The binder covers a mostly helical patch on an MmcQ/YjbR family DNA-binding protein, where exposed alanine, valine, leucine and methionine side chains lie among aspartates and glutamates. It is an 83-residue minibinder that meets this surface with its second and third helices.

Target sequence: MATLDDLRRTAERMPGSEERSTTGGAAWFVRGKPYAWECHPWPSVPADMREVIAAELVVGVKVADQVDALALVEMMPDVFLRTTTPWGEPKVAFRMAGIDDDHLIELVTEAWRMQAPKYLRREFDGEDG

Starting binder: MEEELRRLLEELVRAGKGERALEVKGRIYEILFSVRISIEEFEEFRELLEEYVRLAERAGRYEAEIEGTVKRMLRIARAAYER

Backbone model:
């Protein structure tokens, strides 16, 4: 089971990453663009998803597109929450209780890569040679 | 399987952005699911796929620069020949 502290430690390794407090919870930005966030049970969230978010820690991350989001839900339907809104930037949500540390690291790192500018991605990968 | 994946990867780059590209990506993932890819392998594939797209875009920019330079050279030669 992954914790909010695990997410914080992972995000601290991402170049240019900043944690900010929002009305919905903690959120992580790179160069002003959000890539990961604590989900909040807003009234606009579908009722079944809202119930999960209200009962446990759920985290959202940026993904490349809705094909990725749907694939993750298909592969791990007990972990990833089905999104019903095609508007806005592509994203997916998941239950922290159902994810291990290695998988959390992968999801957060990929989300950061989607938002980070090239020079920060190079810094993360080391000298490009 | 590898032949079809390679063809789809090439088509993904040609499709650019939009509905066609999403359709091609979906077909790639259907193949991965048919061979029962693990979640760990799928996550690695996704990361590599995003890098592939970035690399292909970079290569395309170099190709366009090469073609533009060639066109300029041919224009010069044609002008001289037609004098």
């Amino acid at each position: 089971m992954a914790t909010l502290d695990d997410l914080r430690r992972t995000a601290e390794r991402m170049p240019g990453s900043e944690e900010r407090s929002t009305t919905g919870g903690a959120a992580w930005f790179v160069r002003g663009k959000p890539y990961a966030w604590e989900c909040h049970p807003w009234p606009s969230v579908p009722a079944d998803m809202r119930e999960v978010i209200a009962a446990e820690l759920v985290v959202g991350v940026k993904v490349a597109d809705q094909v990725d989001a749907l694939a993750l839900v298909e592969m791990m339907p007990d972990v990833f929450l089905r999104t019903t809104t095609p508007w806005g930037e592509p994203k997916v949500a998941f239950r922290m209780a159902g994810i291990d540390d290695d998988h959390l690291i992968e999801l957060v790192t990929e989300a950061w890569r989607m938002q980070a500018p090239k020079y920060l991605r190079r810094e993360f990968d080391g000298e490009d040679g | 399987m590898e032949e079809e994946l390679r063809r789809l990867l090439e088509e993904l780059v040609r499709a650019g952005k939009g509905e066609r590209a999403l359709e091609v990506k979906g077909r790639i993932y259907e193949i991965l699911f048919s061979v029962r890819i693990s979640i760990e392998e799928f996550e690695e594939f996704r990361e590599l796929l995003e890098e592939y797209v970035r690399l292909a875009e970079r290569a395309g920019r170099y190709e366009a620069e090469i073609e533009g330079t060639v066109k300029r050279m041919l224009r010069i030669a044609r002008a001289a020949y037609e004098r």

All structures and outcomes here are computed predictions, and none has been checked by experiment.

At the start, binder helix 2 lays L22, K25, Y29 and F33 along the target from D65 to M75. Helix 3 adds I39 and F42 around target M75, followed by the charged E43, R46, E47 and E50. Mutations are always in the binder, and each round is compared with the reference, the best design so far.

## Round 1: I39->R

I39->R is predicted to impair binding. The isoleucine, at the start of helix 3, rests against target M75, M76 and H103, while the arginine variant cannot be placed reliably. In this design the nonpolar contact with the methionines may be hard to spare.

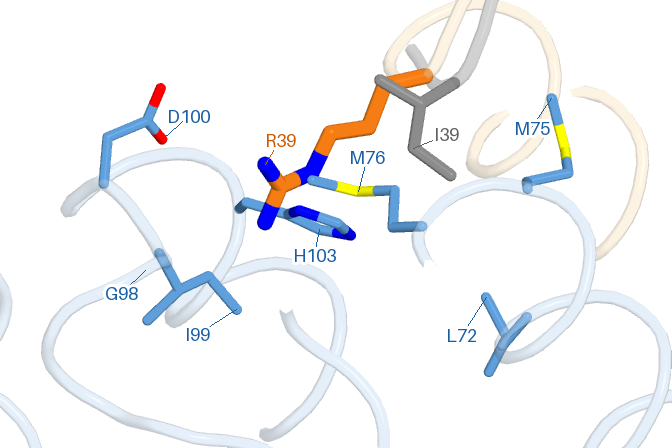
I39->R overlaid on the reference pose near target M75, M76 and H103, with the old side chain gray, the new one orange and target residues blue. In every panel, a dashed line is a polar contact in that particular model; the discussion ignores those that don't recur across predictions.

## Round 2: Y29->H/F42->M

The pair Y29->H/F42->M underperforms in silico. Binder Y29 lies on target V67, D68 and A71 and hydrogen-bonds to D68, while F42 covers target A71, L72 and M75. The variant has no dependable pose. Both replacements offer less nonpolar surface, but the blame cannot be divided between them.

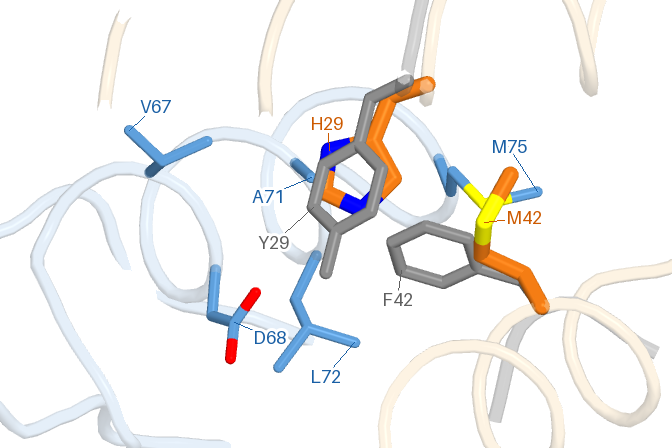
Y29->H/F42->M overlaid on the reference pose, with target V67, D68, A71, L72 and M75.

## Round 3: F42->N

With F42->N, predicted binding is weaker. A small polar amide replaces the ring that sits on target A71, L72 and M75, and no clear binding mode emerges. Those target side chains offer an amide little to hydrogen-bond with, so the site probably needs hydrophobic cover.

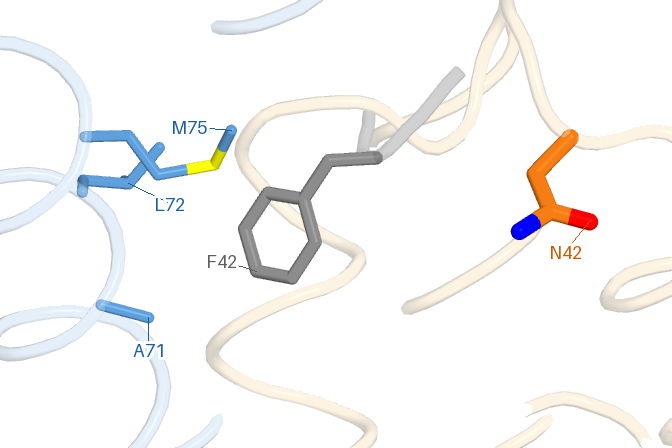
F42->N overlaid on the reference pose beside target A71, L72 and M75.

## Round 4: K25->R

K25->R is predicted to be harmful. The helix 2 lysine forms salt bridges with target D65 and D68 and leans on V67. Arginine keeps the charge, yet the complex becomes uncertain. Its broader, flatter tip may fit poorly between the aspartates.

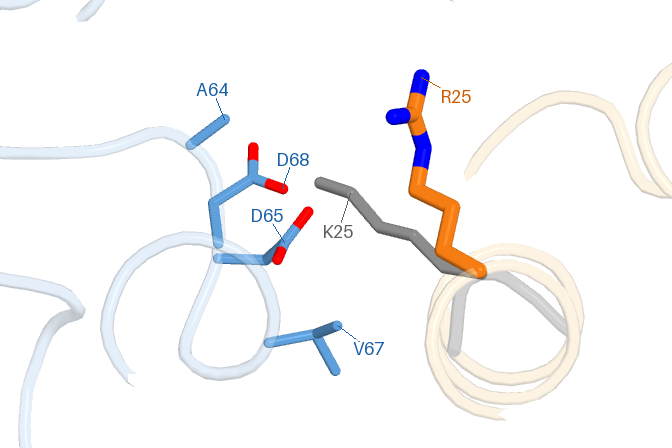
K25->R beside target A64, D65, V67 and D68.

## Round 5: S38->L

The S38->L variant is expected to be a weaker binder. The serine, in the loop before helix 3, only grazes target M75, and the variant has no trustworthy placement, so contacts do not explain the loss. Serine often caps the start of a helix, a possible role that leucine's side chain could not fill.

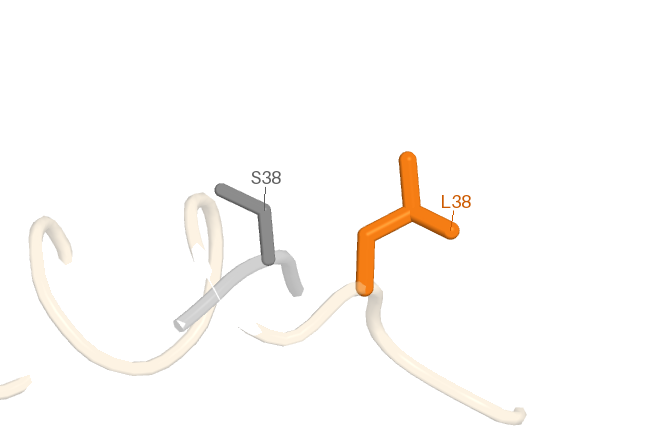
S38->L, with no target residue near enough to be drawn.

## Round 6: I37->P

I37->P is predicted to be harmless, with no clear benefit. Proline sits more closely on target M75 than the loop isoleucine does, and binder R46 gains contact with target L72. However, binder Y29 loses its hydrogen bond to target D68, and I39 comes away from target M75 and H103. The changes plausibly cancel, and the starting design remains the reference.

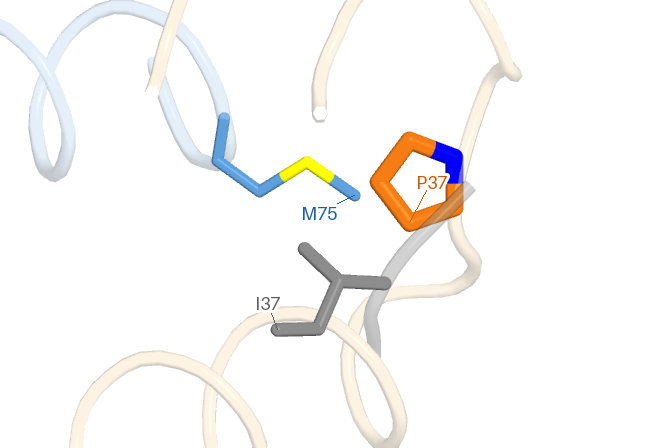
I37->P next to target M75.

## Round 7: L22->R

L22->R underperforms in silico. The helix 2 leucine lies against target D65 and V67. Arginine might look attractive beside an aspartate, but the variant finds no convincing pose, suggesting that nonpolar contact with the valine matters more here than added charge.

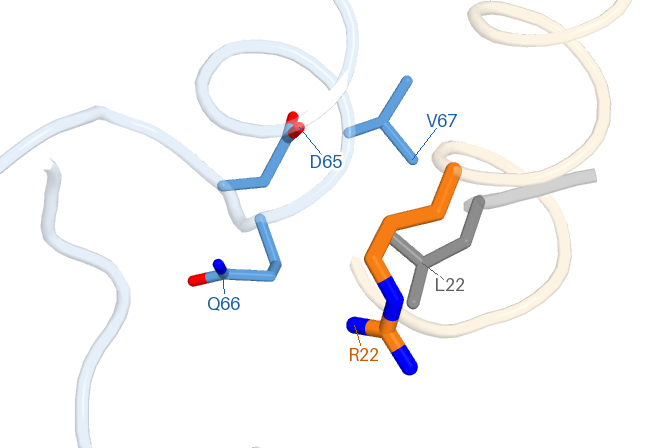
L22->R beside target D65, Q66 and V67.

## Round 8: F33->S/E50->V

Together, F33->S/E50->V are predicted to impair binding. Binder F33 covers target A71, E74 and M75, while E50 touches target A64 and M114 close to the like charges of D65 and D68. The variant's contacts are unresolved. Losing the ring is a plausible cost, but the pairing hides what either mutation does alone.

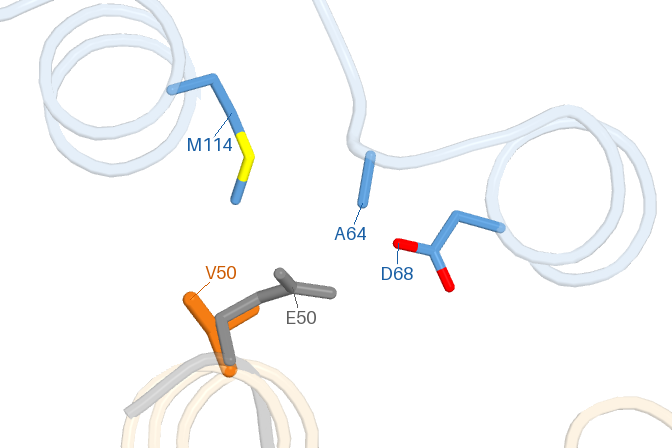
E50->V overlaid on the reference pose near target A64, D68 and M114.

## Round 9: G26->Y

G26->Y leaves predicted binding about the same. Glycine and tyrosine alike only brush target V67 from this spot on helix 2. There seems to be room for a ring but little for it to grip, and the mutation is not kept.

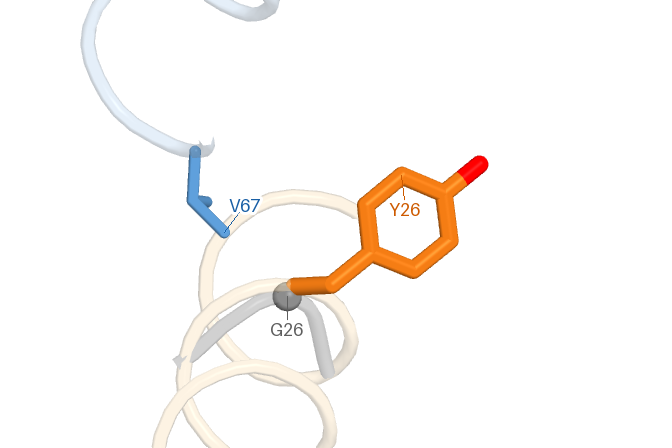
G26->Y near target V67.

## Round 10: R46->Y

Predicted binding is weaker with R46->Y. The helix 3 arginine lies against target D68 and forms a salt bridge with it. The variant cannot be positioned with confidence, and the likely cost is that a neutral ring cannot replace that charge pair.

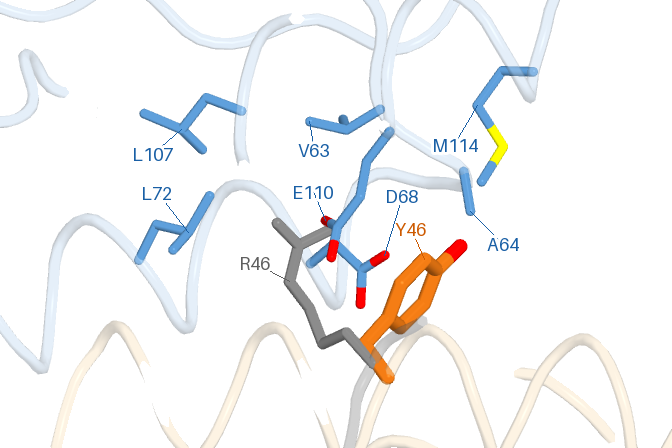
R46->Y overlaid on the reference pose among target D68, L72, L107, E110 and M114.

## Round 11: E43->F

E43->F is predicted to improve binding. The helix 3 glutamate hydrogen-bonds to target H103 but sits near the negative E106. Phenylalanine contacts both and also reaches target L72, M76 and L107, so it probably helps by filling a hydrophobic recess while removing a repulsion.

Its neighbors adjust too. Binder E40 now hydrogen-bonds to target H103 as I39 leaves it, and binder R46 moves its salt bridge from target D68 to E106 and touches L72. This variant becomes the reference.

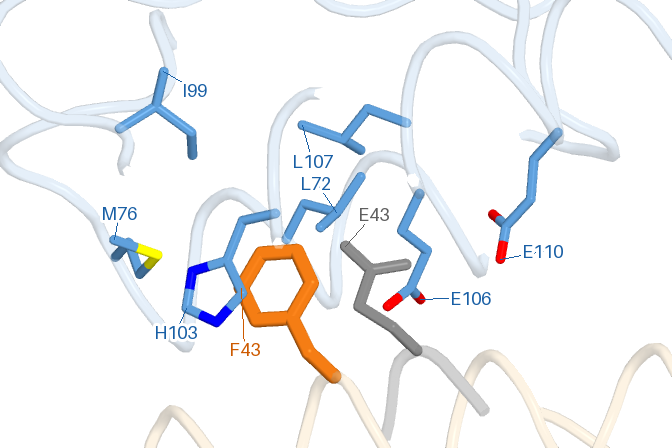
E43->F among target L72, M76, H103, E106 and L107.

## Round 12: K25->R

On the new reference, K25->R is predicted to be very harmful. Lysine still pairs with target D65 and D68 and touches V67, and arginine again leaves the pose uncertain. A loss in both backgrounds suggests that this site depends on side-chain shape as well as charge.

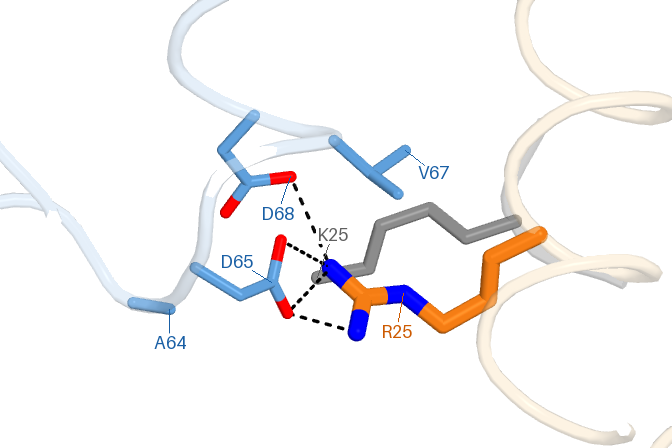
K25->R with target A64, D65, V67 and D68.

## Round 13: F43->Q

F43->Q underperforms badly in silico. It removes the ring that contacts target L72, M76, H103, E106 and L107, and no reliable complex results. Glutamine is close to an uncharged version of the original glutamate, so the benefit of F43 likely involves hydrophobic packing beyond simple removal of charge.

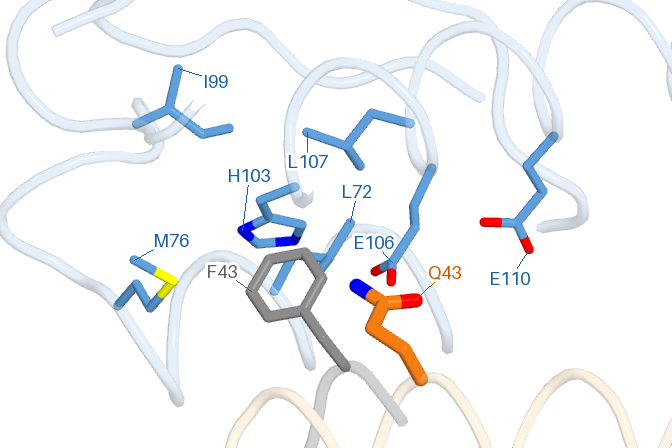
F43->Q among target L72, M76, H103, E106 and L107.

## Round 14: Y29->L/I39->E

The Y29->L/I39->E variant is expected to be a much weaker binder. Binder Y29 rests on target V67 and A71 and gives D68 a hydrogen bond that leucine cannot make. Glutamate at 39 puts a charge where isoleucine meets target M75 and M76. Either change could hurt, and the variant has no settled pose to inspect.

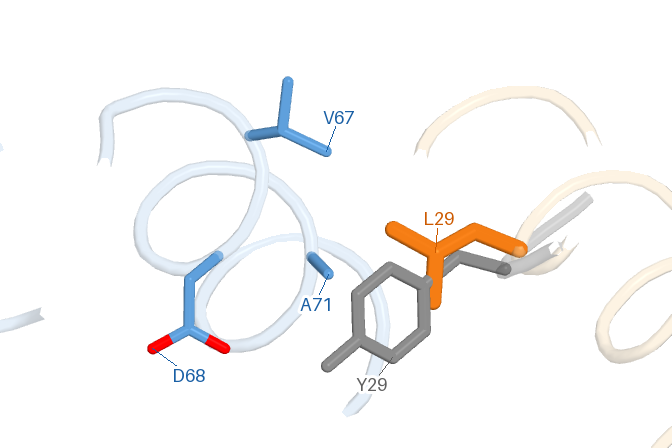
Y29->L beside target V67, D68 and A71.

## Round 15: I39->R

This time I39->R is predicted to be harmless, though no better than the reference. Arginine keeps contact with target M75 and M76 and adds a salt bridge to D78, while binder F43 reaches target F80. The background differs from round 1 only by E43->F, so the ring may anchor this region well enough to tolerate the swap. The reference keeps I39.

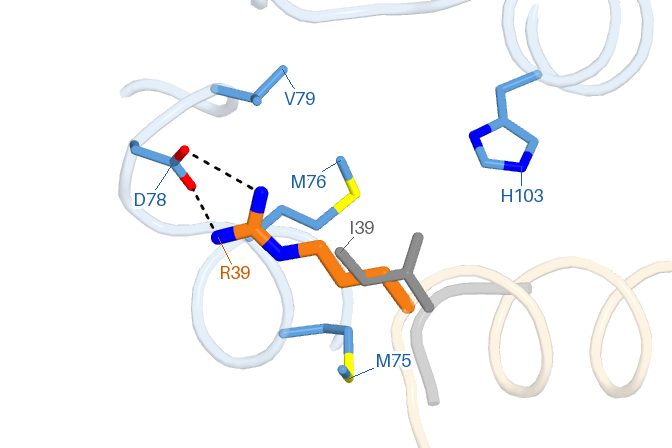
I39->R near target M75, M76, D78 and H103.

## Round 16: E40->L

E40->L makes little difference to predicted binding. The helix 3 glutamate hydrogen-bonds to target H103 but lies near the negative D100, whereas leucine only skims H103. Losing a bond and a repulsion together may come out even, and E40 stays.

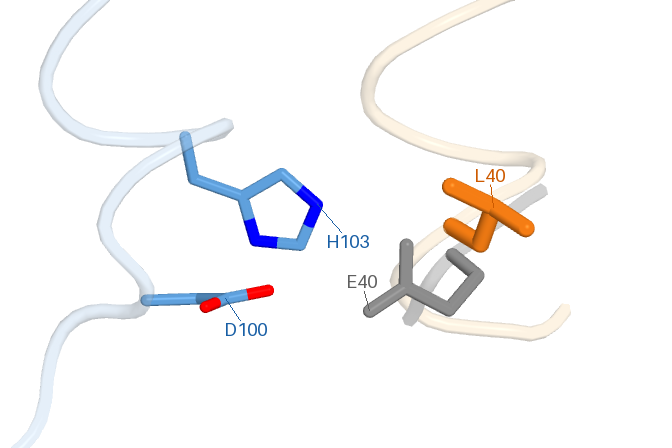
E40->L beside target D100 and H103.

## Round 17: E50->L

With E50->L, predicted binding is much stronger. In the reference, this helix 3 glutamate presses on target E110 and lies near D68, an acid among acids. Leucine keeps the E110 contact and adds target M114, probably replacing repulsion with useful nonpolar packing.

Elsewhere, binder F43 extends to target F80, and binder R46 regains its salt bridge with target D68 as K25 gives up its own. The mutation is carried forward in the new reference.

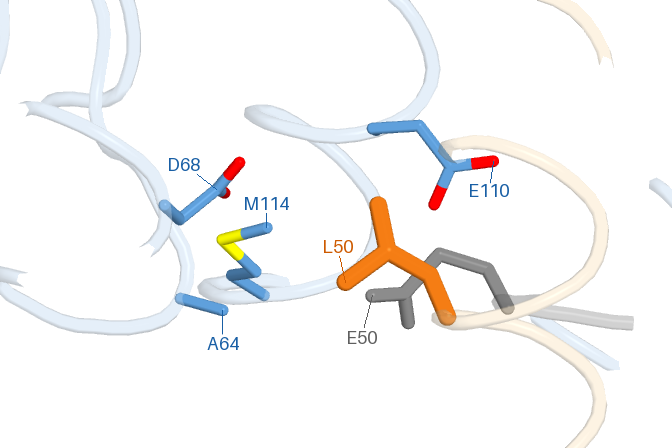
E50->L among target A64, D68, E110 and M114.

## Round 18: I37->P/E63->T

The pair I37->P/E63->T outperforms the reference by a wide margin in silico, and both loop mutations are kept. The contacts do not explain why. Proline touches target M75 less than isoleucine does, neither residue at binder position 63 holds a lasting target contact, and binder K25 loses some packing against target D65.

A stiffer loop or a less negative binder facing an acidic surface could contribute. I37->P alone is neutral in round 6, but on a different background, so neither mutation can take the credit.

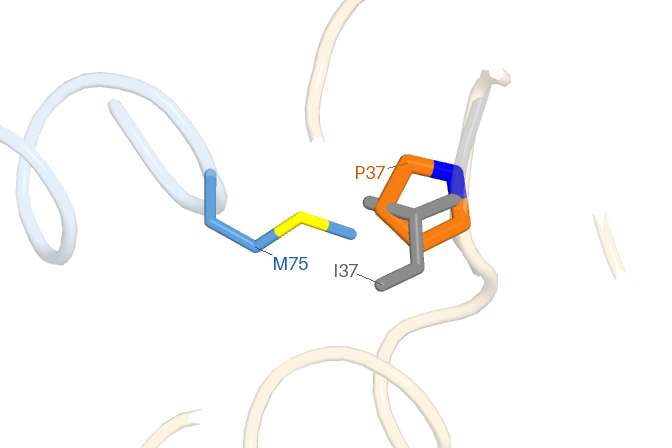
I37->P beside target M75.

## The best design and what the target favors

The best design overall carries I37->P/E43->F/E50->L/E63->T. It has a confidently modelled interface and is expected to be a much stronger binder than the start.

Final binder: MEEELRRLLEELVRAGKGERALEVKGRIYEILFSVRPSIEEFFEFRELLLEYVRLAERAGRYTAEIEGTVKRMLRIARAAYER

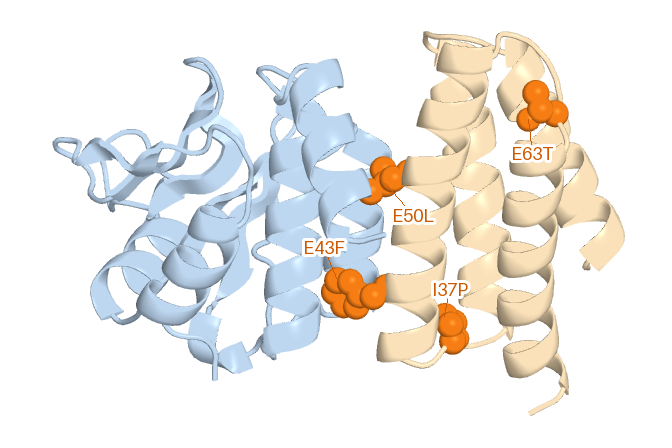
The whole final complex, with the target pale blue, the binder pale orange and side chains that differ from the start as orange spheres.

The predictions favor broad hydrophobic coverage from binder helix 3: F42 over target A71, L72 and M75, F43 in the recess formed by target L72, M76, F80 and L107, and L50 against target M114. Binder position 39 should cover target M75 and M76, as isoleucine does, with arginine tolerated once F43 is present. On helix 2, L22 suits target V67. Binder Y29 and F33 continue the contact toward target M75, though both are changed only in pairs, so their individual importance is less certain.

Along the acidic border, the predictions favor lysine at binder position 25 for target D65 and arginine at 46 for target D68 and E106. In the binder's loops, P37 and T63 are favored as a pair. The choices to avoid, by the same predictions, are glutamate at 43 or 50, polar amides at 42 or 43, arginine at 22 or 25, tyrosine at 46 and leucine in place of the loop serine at 38.